# Side-chain swaps in a nanobody designed against a Flavonifractor DUF3848 protein

The target is a DUF3848 domain-containing protein from Flavonifractor.

Target sequence (possibly one domain of the protein): MRYLEQFFYGNMDPQARESIHPEAMRKVQRTLSDLEKWLLEQLEEPQRDRFLAYTDAWSELNARCDLDSFVCGFRMGARLILDTFMTEEE

Starting nanobody (numbered sequentially, as is the target): QVQLQESGGGLVQAGESLRLSCAASGGTFSINSMGWFRQAPGKEREFVASIISDTDTTYAMDFVKGRFTISRDNSKNTLYLQMNSLKPEDTAVYYCAANLLRRLRLKPETVDYWGQGTQVTVSS

A model of the two together, with the target as the first chain:
């Protein structure tokens, strides 16, 4: 019930969700950031510019994949609920 | 829609410290990286330091390394720049910047949101 009230009052933010595996996620994030920082400190131009372009592309890909997974998961959940409760009751 | 508001600028003597703040408001979107830029008179806006939201990993340019510290509060809504051992060459307008994408080093052309800037003047 409180779910519809949260929606009515604008307290529903799909991006404010927690990871289902927060410790594993954080470990990978740490590895990426440590390696990225080290490379930025070691590289000279033009290799540094190429590396930044690579990490920019990865950041964009990650954001697009996150949205795709969210939409696909939401639609699948909705479909399962409809198929479960939209059976013939005659 | 994200809005950024800087504060804490002012006039100080060389060797003194200042702490800049940047309050982020108005957005329901995740900000994944934030940073500071500065622009001295007659010069282009230059990157100073950044922090990524997930790990709080920071990166700072060599010209401020060891003197400036970037940090954020636990709510991720306020960004700080602690500026120690200030020099006259640090005189500039300081801008808060935010990106929706994760970037450890920011470029002016890829910044999604800018603050209005706060003046820091360091006299000798």
């Amino acid at each position: 019930m409180r779910y519809l009230e949260q929606f009515f009052y604008g307290n529903m933010d799909p991006q404010a969700r927690e990871s289902i595996h927060p410790e594993a996620m954080r470990k990978v994030q740490r590895t990426l950031s440590d390696l990225e920082k080290w490379l930025l400190e070691q590289l000279e131009e033009p290799q540094r510019d190429r590396f930044l372009a690579y990490t920019d592309a990865w950041s964009e890909l990650n954001a697009r994949c996150d949205l795709d997974s969210f939409v696909c998961g939401f639609r699948m959940g909705a479909r399962l609920i409809l198929d479960t409760f939209m059976t013939e009751e005659e | 829609q994200v809005q950024l508001q800087e504060s804490g600028g002012g006039l100080v003597q060389a060797g003194e410290s200042l702490r800049l703040s940047c309050a982020a408001s108005g957005g329901t979107f995740s900000i994944n990286s934030m940073g500071w830029f500065r622009q001295a008179p007659g010069k282009e806006r230059e990157f100073v330091a950044s922090i990524i939201s997930d790990t709080d990993t920071t990166y700072a340019m060599d010209f401020v390394k060891g003197r400036f510290t970037i940090s954020r509060d636990n709510s991720k809504n306020t960004l700080y720049l602690q500026m120690n051992s200030l020099k006259p060459e640090d005189t500039a307008v300081y801008y808060c910047a935010a990106n929706l994408l994760r970037r450890l080093r920011l470029k002016p052309e890829t910044v999604d949101y800018w603050g209005q800037g706060t003046q820091v003047t360091v006299s000798s």

All structures are computed, and every statement about binding rests on a prediction rather than a measurement.

## 1. T55L

With T55L, the binder likely ranks below the starting design, which remains the template for further swaps. In CDR2, Thr55 rests against target Gln29 and Arg30 and hydrogen-bonds to Ser33 and, through a backbone bond, to Arg30. Leucine keeps most of this and reaches target Arg26, but has no hydroxyl and loses the Ser33 bond. Elsewhere, binder Asp54 and Leu101 lose packing, and binder Arg102 loses its salt bridge to target Glu36. These wider changes may contribute to the decline.

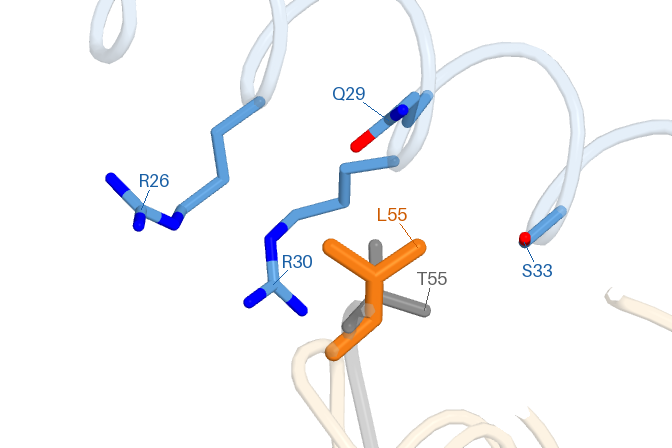
T55L beside target Arg26, Gln29, Arg30 and Ser33, with the old side chain in gray, the new one in orange and target residues in blue. Each close-up shows one of several predicted models, with close polar atoms joined by dashes; a bond that most other predictions lack is treated as absent in the text.

## 2. E109D

Swapped into the template, E109D is not predicted to alter binding appreciably. Neither glutamate nor the shorter aspartate makes a lasting target contact from this CDR3 position, and the charge is conserved. The template keeps Glu109.

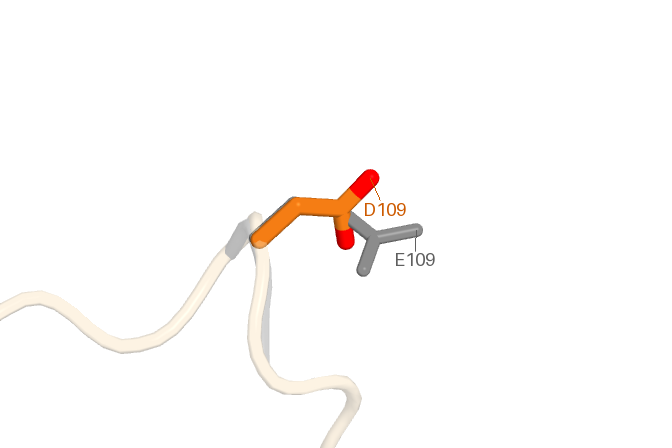
E109D, with the old binder superimposed on the new pose and no target residue near enough to draw.

## 3. T55S

The T55S variant, built from the template, is predicted to be the weaker binder. Serine retains the hydrogen bond to target Ser33, but gives up the packing against Gln29 and Arg30 and the backbone bond to Arg30. Threonine's methyl group may help seat this part of CDR2, although the lost contacts need not be the whole explanation. Thr55 stays.

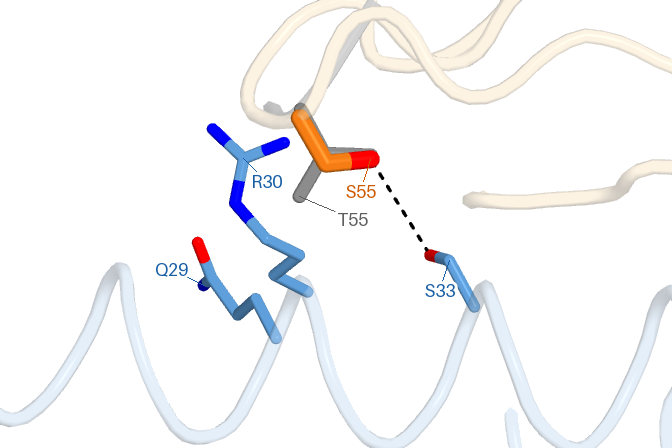
T55S with target Gln29, Arg30 and Ser33.

## 4. T58R

With T58R, the binder likely ranks below the template. CDR2 residue Thr58 makes a backbone hydrogen bond to target Lys37, whereas arginine holds no persistent contact. A long, positive side chain near a lysine may disfavor the local arrangement that allows this bond. The swap is dropped.

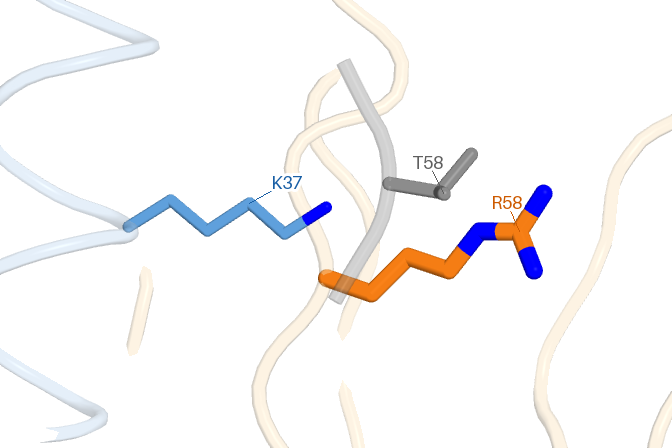
T58R with target Lys37.

## 5. T55Q

Introducing T55Q leaves predicted binding essentially unchanged. Glutamine lies against target Gln29 and Ser33 and still hydrogen-bonds to Ser33, though the Arg30 contacts disappear, as does the packing of binder Asp54 against Gln29. A longer polar side chain appears able to stand in for threonine on this helix, and the Arg30 contacts seem dispensable. The template is unchanged.

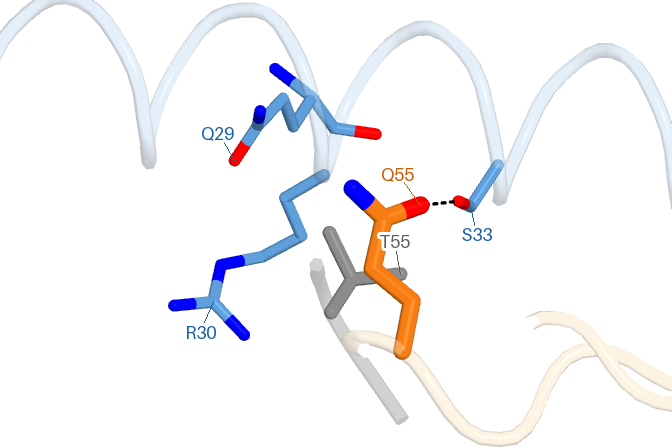
T55Q with target Gln29, Arg30 and Ser33.

## 6. T55W and L104Q

The variant carrying T55W and L104Q is predicted to bind more weakly than the template. It cannot be placed reliably on the target, so its contacts are unknown. Tryptophan adds considerable bulk in CDR2, while glutamine makes CDR3 polar where Leu104 lay against target Glu36, Lys37 and Leu40. Either could be responsible, and neither is kept.

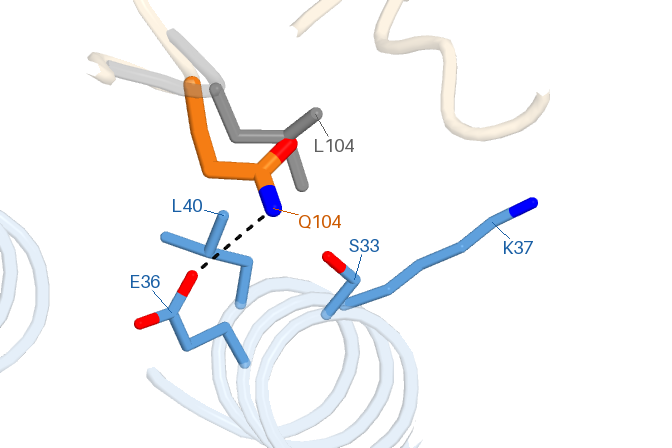
L104Q with target Ser33, Glu36, Lys37 and Leu40.

## 7. I52L and T55E

With I52L and T55E together, the binder likely ranks alongside the template. Binder residue 52, in CDR2, only grazes target Ser33 as either isoleucine or leucine. Glu55 forms no stable contact, and binder Asp54 no longer rests against target Gln29. The contacts do not explain why these losses are tolerated when T55S is not, and compensation by Leu52 cannot be excluded. Neither swap is carried forward.

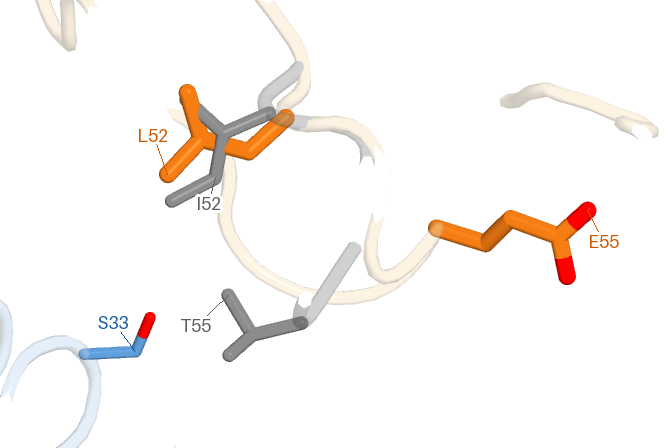
T55E and I52L near target Ser33, with the old binder superimposed on the new pose.

## 8. T58A

The T58A swap has no clear effect on predicted binding. Alanine preserves the backbone hydrogen bond to target Lys37, which needs no side-chain hydroxyl. This suggests that the earlier cost of T58R comes from what arginine adds, more than from the removal of threonine. The template keeps Thr58.

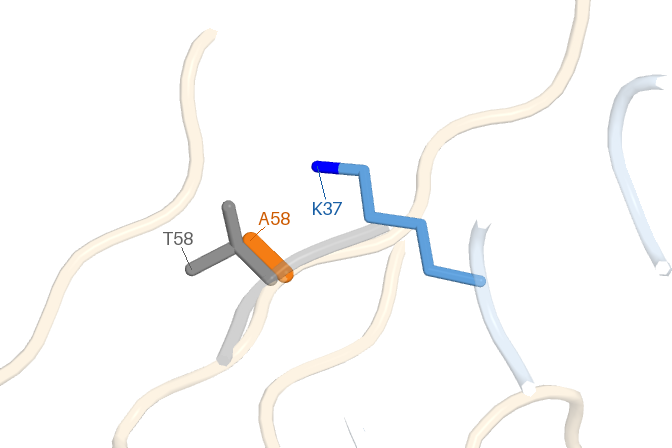
T58A with target Lys37.

## 9. R105G

Built from the template, the R105G variant is predicted to be much the weaker binder. Arg105, in CDR3, lies against target Leu52, though its charge sits close to that of target Arg48. Glycine removes this possible repulsion, yet the model finds no dependable binding position. Losing the side chain's nonpolar stretch and making the loop more flexible probably outweigh any relief. Arg105 is retained.

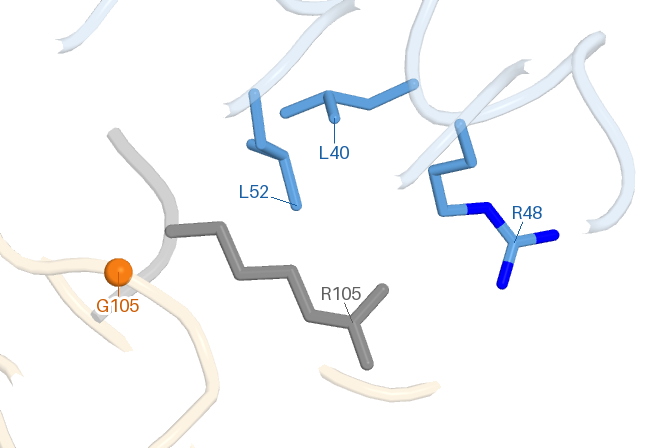
R105G superimposed on the earlier design's pose, with target Leu40, Arg48 and Leu52.

## 10. R103Y

With R103Y, the binder likely ranks above the template. Arg103, in CDR3, lies against target Asp56 and forms a salt bridge with it. Tyrosine gives up the charge pair, but spans both Asp56 and Glu60 and hydrogen-bonds to Glu60. These acidic residues are one helical turn apart, and a rigid ring tipped with a hydroxyl seems to suit them better than a flexible cation does. This design becomes the template.

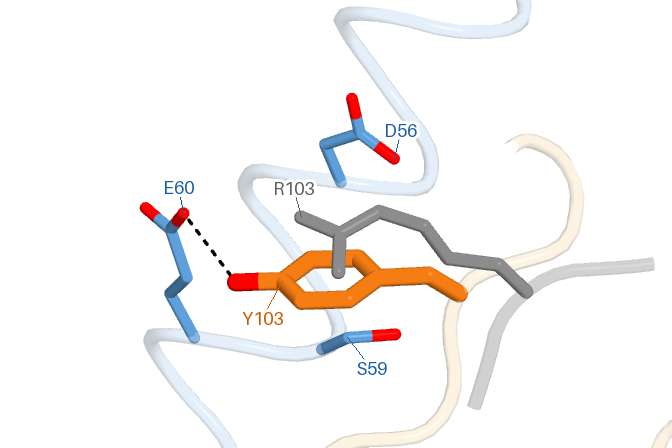
R103Y with target Asp56, Ser59 and Glu60.

## 11. Y59Q

Swapped into the new template, Y59Q is predicted to impair binding severely. Tyr59, in CDR2, covers target Leu40 and Leu52, whereas the glutamine variant has no reliably modelled placement. A smaller, polar amide is probably a poor replacement for an aromatic ring on this hydrophobic patch. Tyr59 stays.

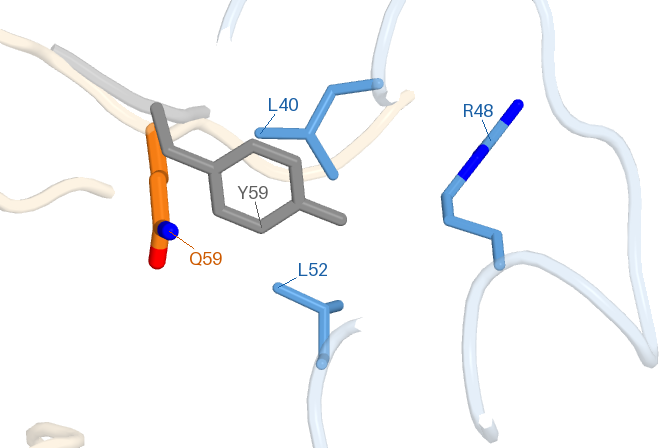
Y59Q superimposed on the earlier design's pose, with target Leu40, Arg48 and Leu52.

## 12. R105Y

The R105Y variant is predicted to be neither stronger nor weaker than the template. In the current template, Arg105 forms a salt bridge with target Asp49 as well as touching Leu52. Tyrosine keeps only the Leu52 contact.

Other contacts also shift. Binder Thr58 and Leu104 regain contact with target Lys37, and framework Lys65 pairs with target Glu41. Binder Asp54 and Arg102 lose their hydrogen bonds to target Gln29 and Ser33, respectively, and framework Asp62 loses a salt bridge to target Arg48. Taken with R105G, this suggests that covering Leu52 matters more than charge at position 105. The template keeps arginine.

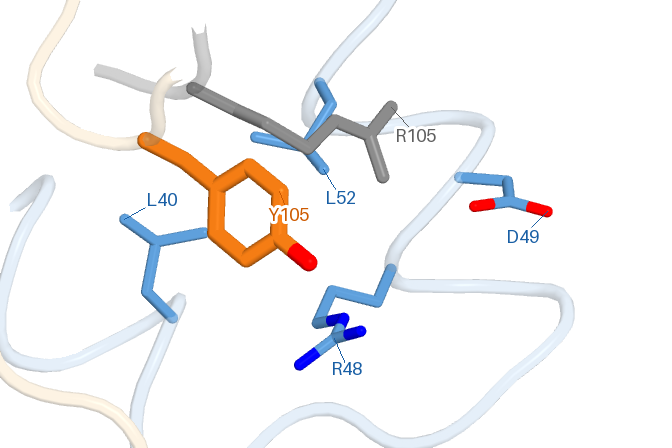
R105Y with target Leu40, Arg48, Asp49 and Leu52.

## 13. D54S

With D54S, the binder likely ranks level with the template. Asp54, in CDR2, nestles against target Gln29 and hydrogen-bonds to it, while serine only brushes that residue. The interaction appears to contribute little, perhaps because water can satisfy these polar groups about as well. Asp54 remains.

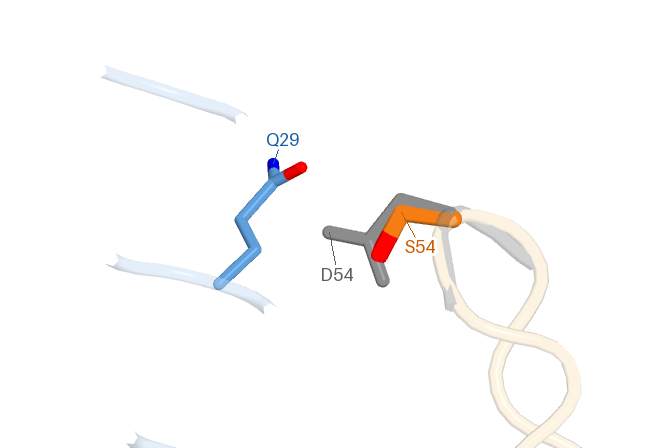
D54S with target Gln29.

## 14. R102F

Introducing R102F sharply reduces predicted binding. From CDR3, Arg102 lies against target Leu32, hydrogen-bonds to Ser33, forms a salt bridge with Glu36 and makes a backbone hydrogen bond to Ser59. The phenylalanine variant yields no trustworthy model of the complex. Its ring offers nonpolar surface but neither charge nor side-chain hydrogen bonds, which this site probably needs. The swap is discarded.

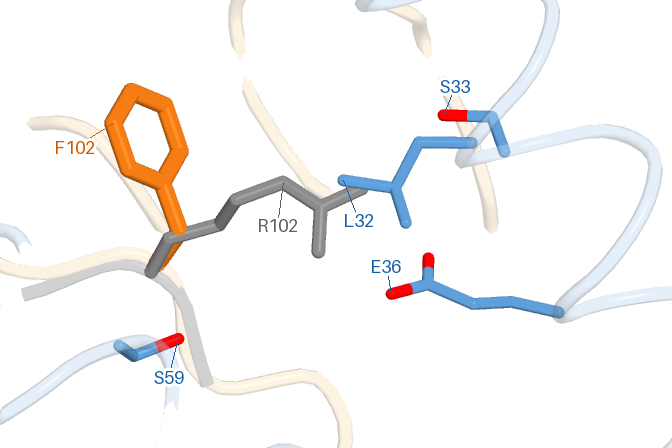
R102F superimposed on the earlier design's pose, with target Leu32, Ser33, Glu36 and Ser59.

## 15. R102H and R105V

The variant combining R102H and R105V is predicted to bind far more weakly than the template. Its position on the target is too uncertain to assign contacts. Histidine is shorter than arginine and mostly neutral, so it is unlikely to reproduce the salt bridge to target Glu36. Valine cannot pair with target Asp49 and has less reach toward Leu52. The two effects cannot be separated, and both arginines stay.

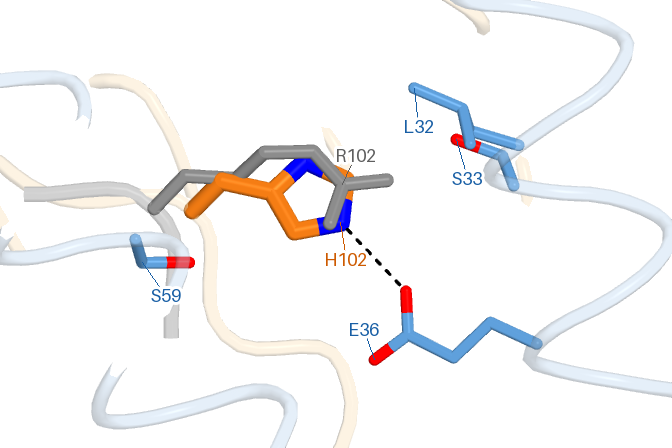
R102H with target Leu32, Ser33, Glu36 and Ser59.

## 16. S30E

With S30E, the binder likely ranks below the template. Ser30, in CDR1, makes only glancing contact with target Gln15, and glutamate makes no consistent contact at all. So small a change does not account for the result, although the added negative charge may be unfavorable near a target loop that carries Asp13. Ser30 is kept.

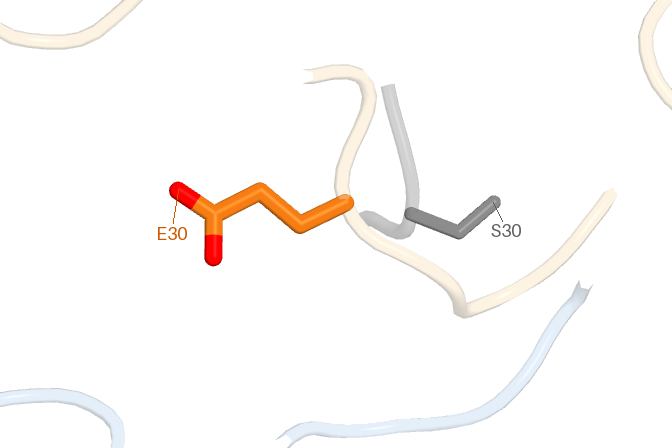
S30E, with the old binder superimposed on the new pose and no target residue within drawing range.

## 17. T57S

Swapped into the template, T57S improves predicted binding. Thr57, in CDR2, presses against target Ser33 and hydrogen-bonds to it, whereas serine merely skims it. The gain is therefore not explained by direct contacts. Removing the methyl group may leave more room around Ser33, which binder Thr55 and Arg102 also engage. This design becomes the template.

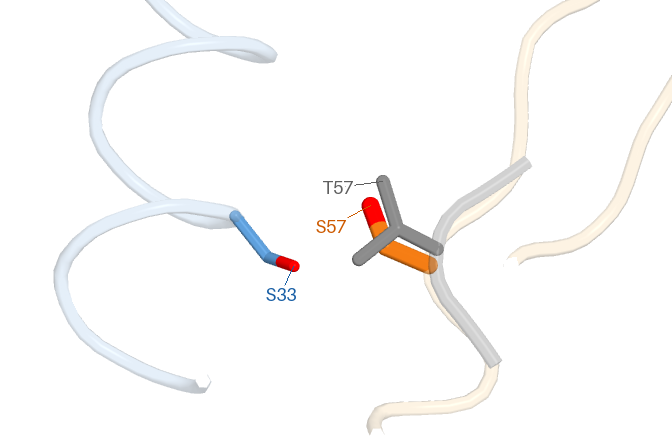
T57S with target Ser33.

## 18. R102K

Built from the updated template, the R102K variant is predicted to be a far weaker binder. Lysine preserves the positive charge and the backbone hydrogen bond to target Ser59, but loses the interactions with Leu32, Ser33 and Glu36. Binder Thr55 also loses its contacts with target Arg30. Charge alone appears insufficient. Arginine's reach and its flat guanidinium group, which donates hydrogen bonds in several directions, probably let it engage these neighboring residues at once. Arg102 stays.

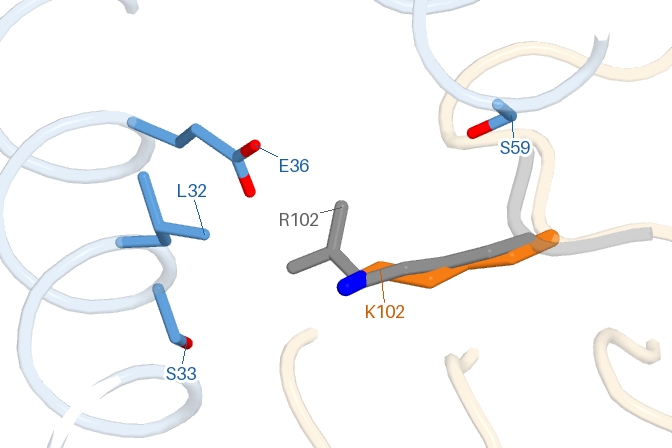
R102K with target Leu32, Ser33, Glu36 and Ser59.

## 19. F29N and L104I

With F29N and L104I together, the binder likely ranks above the template. In CDR1, Phe29 lies against target loop residues Asp13 and Ala16, which asparagine approaches only lightly. In CDR3, Leu104 by now contacts target Glu36, Leu52 and Thr55, and isoleucine keeps these while adding Leu40. Branching closer to the backbone may fit this largely nonpolar patch better, but neither swap is tested alone, so the gain belongs to the pair. Both are carried forward.

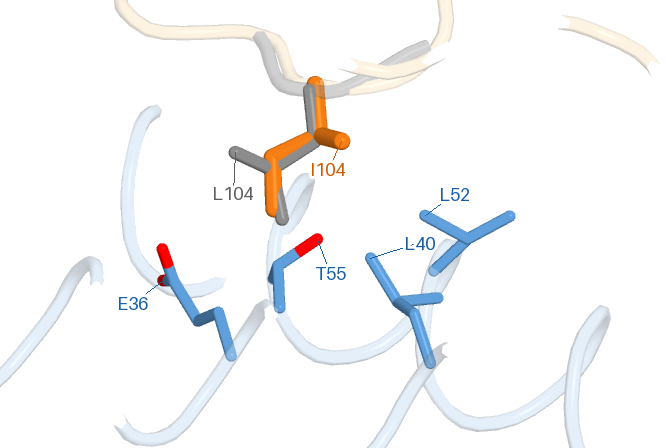
L104I with target Glu36, Leu40, Leu52 and Thr55.

## The resulting design

The best design carries F29N, T57S, R103Y and L104I. It is predicted to bind far better than the starting nanobody, and its interface is modelled with confidence.

Final sequence: QVQLQESGGGLVQAGESLRLSCAASGGTNSINSMGWFRQAPGKEREFVASIISDTDSTYAMDFVKGRFTISRDNSKNTLYLQMNSLKPEDTAVYYCAANLLRYIRLKPETVDYWGQGTQVTVSS

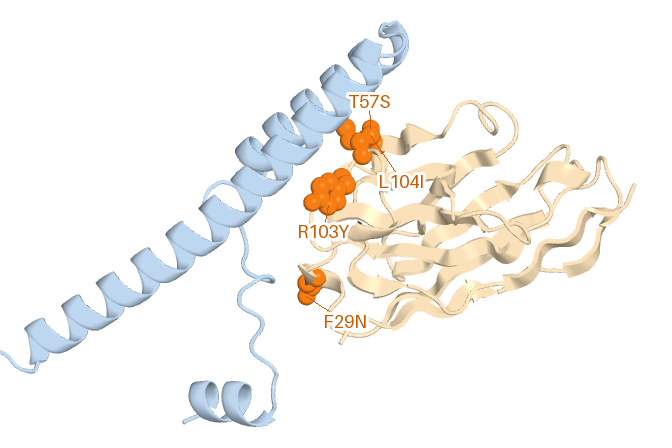
The final complex, with the target in pale blue, the binder in pale orange and side chains that differ from the start as orange spheres.

## What the predictions favor

The predicted interface rests mainly on CDR3 and CDR2 meeting the target's helices. The clearest preference is for arginine at binder position 102, where it engages target Leu32, Ser33 and Glu36. Neither phenylalanine nor the similarly charged lysine can replace it. Beside it, binder Leu101 contacts target Glu60, and position 103 favors tyrosine over arginine, even against acidic Asp56 and Glu60.

The patch formed by target Leu40 and Leu52 favors substantial nonpolar cover. Binder Tyr59 supplies an aromatic ring, Ile104 an aliphatic side chain, and position 105 the bulk of either arginine or tyrosine. Salt bridges from binder Arg105 to target Asp49 and from binder Asp62 to target Arg48 border this patch, but can be traded for other contacts.

Near target Gln29, Arg30 and Ser33, the predictions favor serine over threonine at binder position 57, and threonine or glutamine over leucine or serine at 55. Binder positions 54, 58 and 109 tolerate the smaller residues tried there.

The swaps most worth avoiding are those that remove Arg102, replace Tyr59 with glutamine or reduce position 105 to glycine. Arginine at binder position 58 and glutamate at 30 carry smaller predicted costs.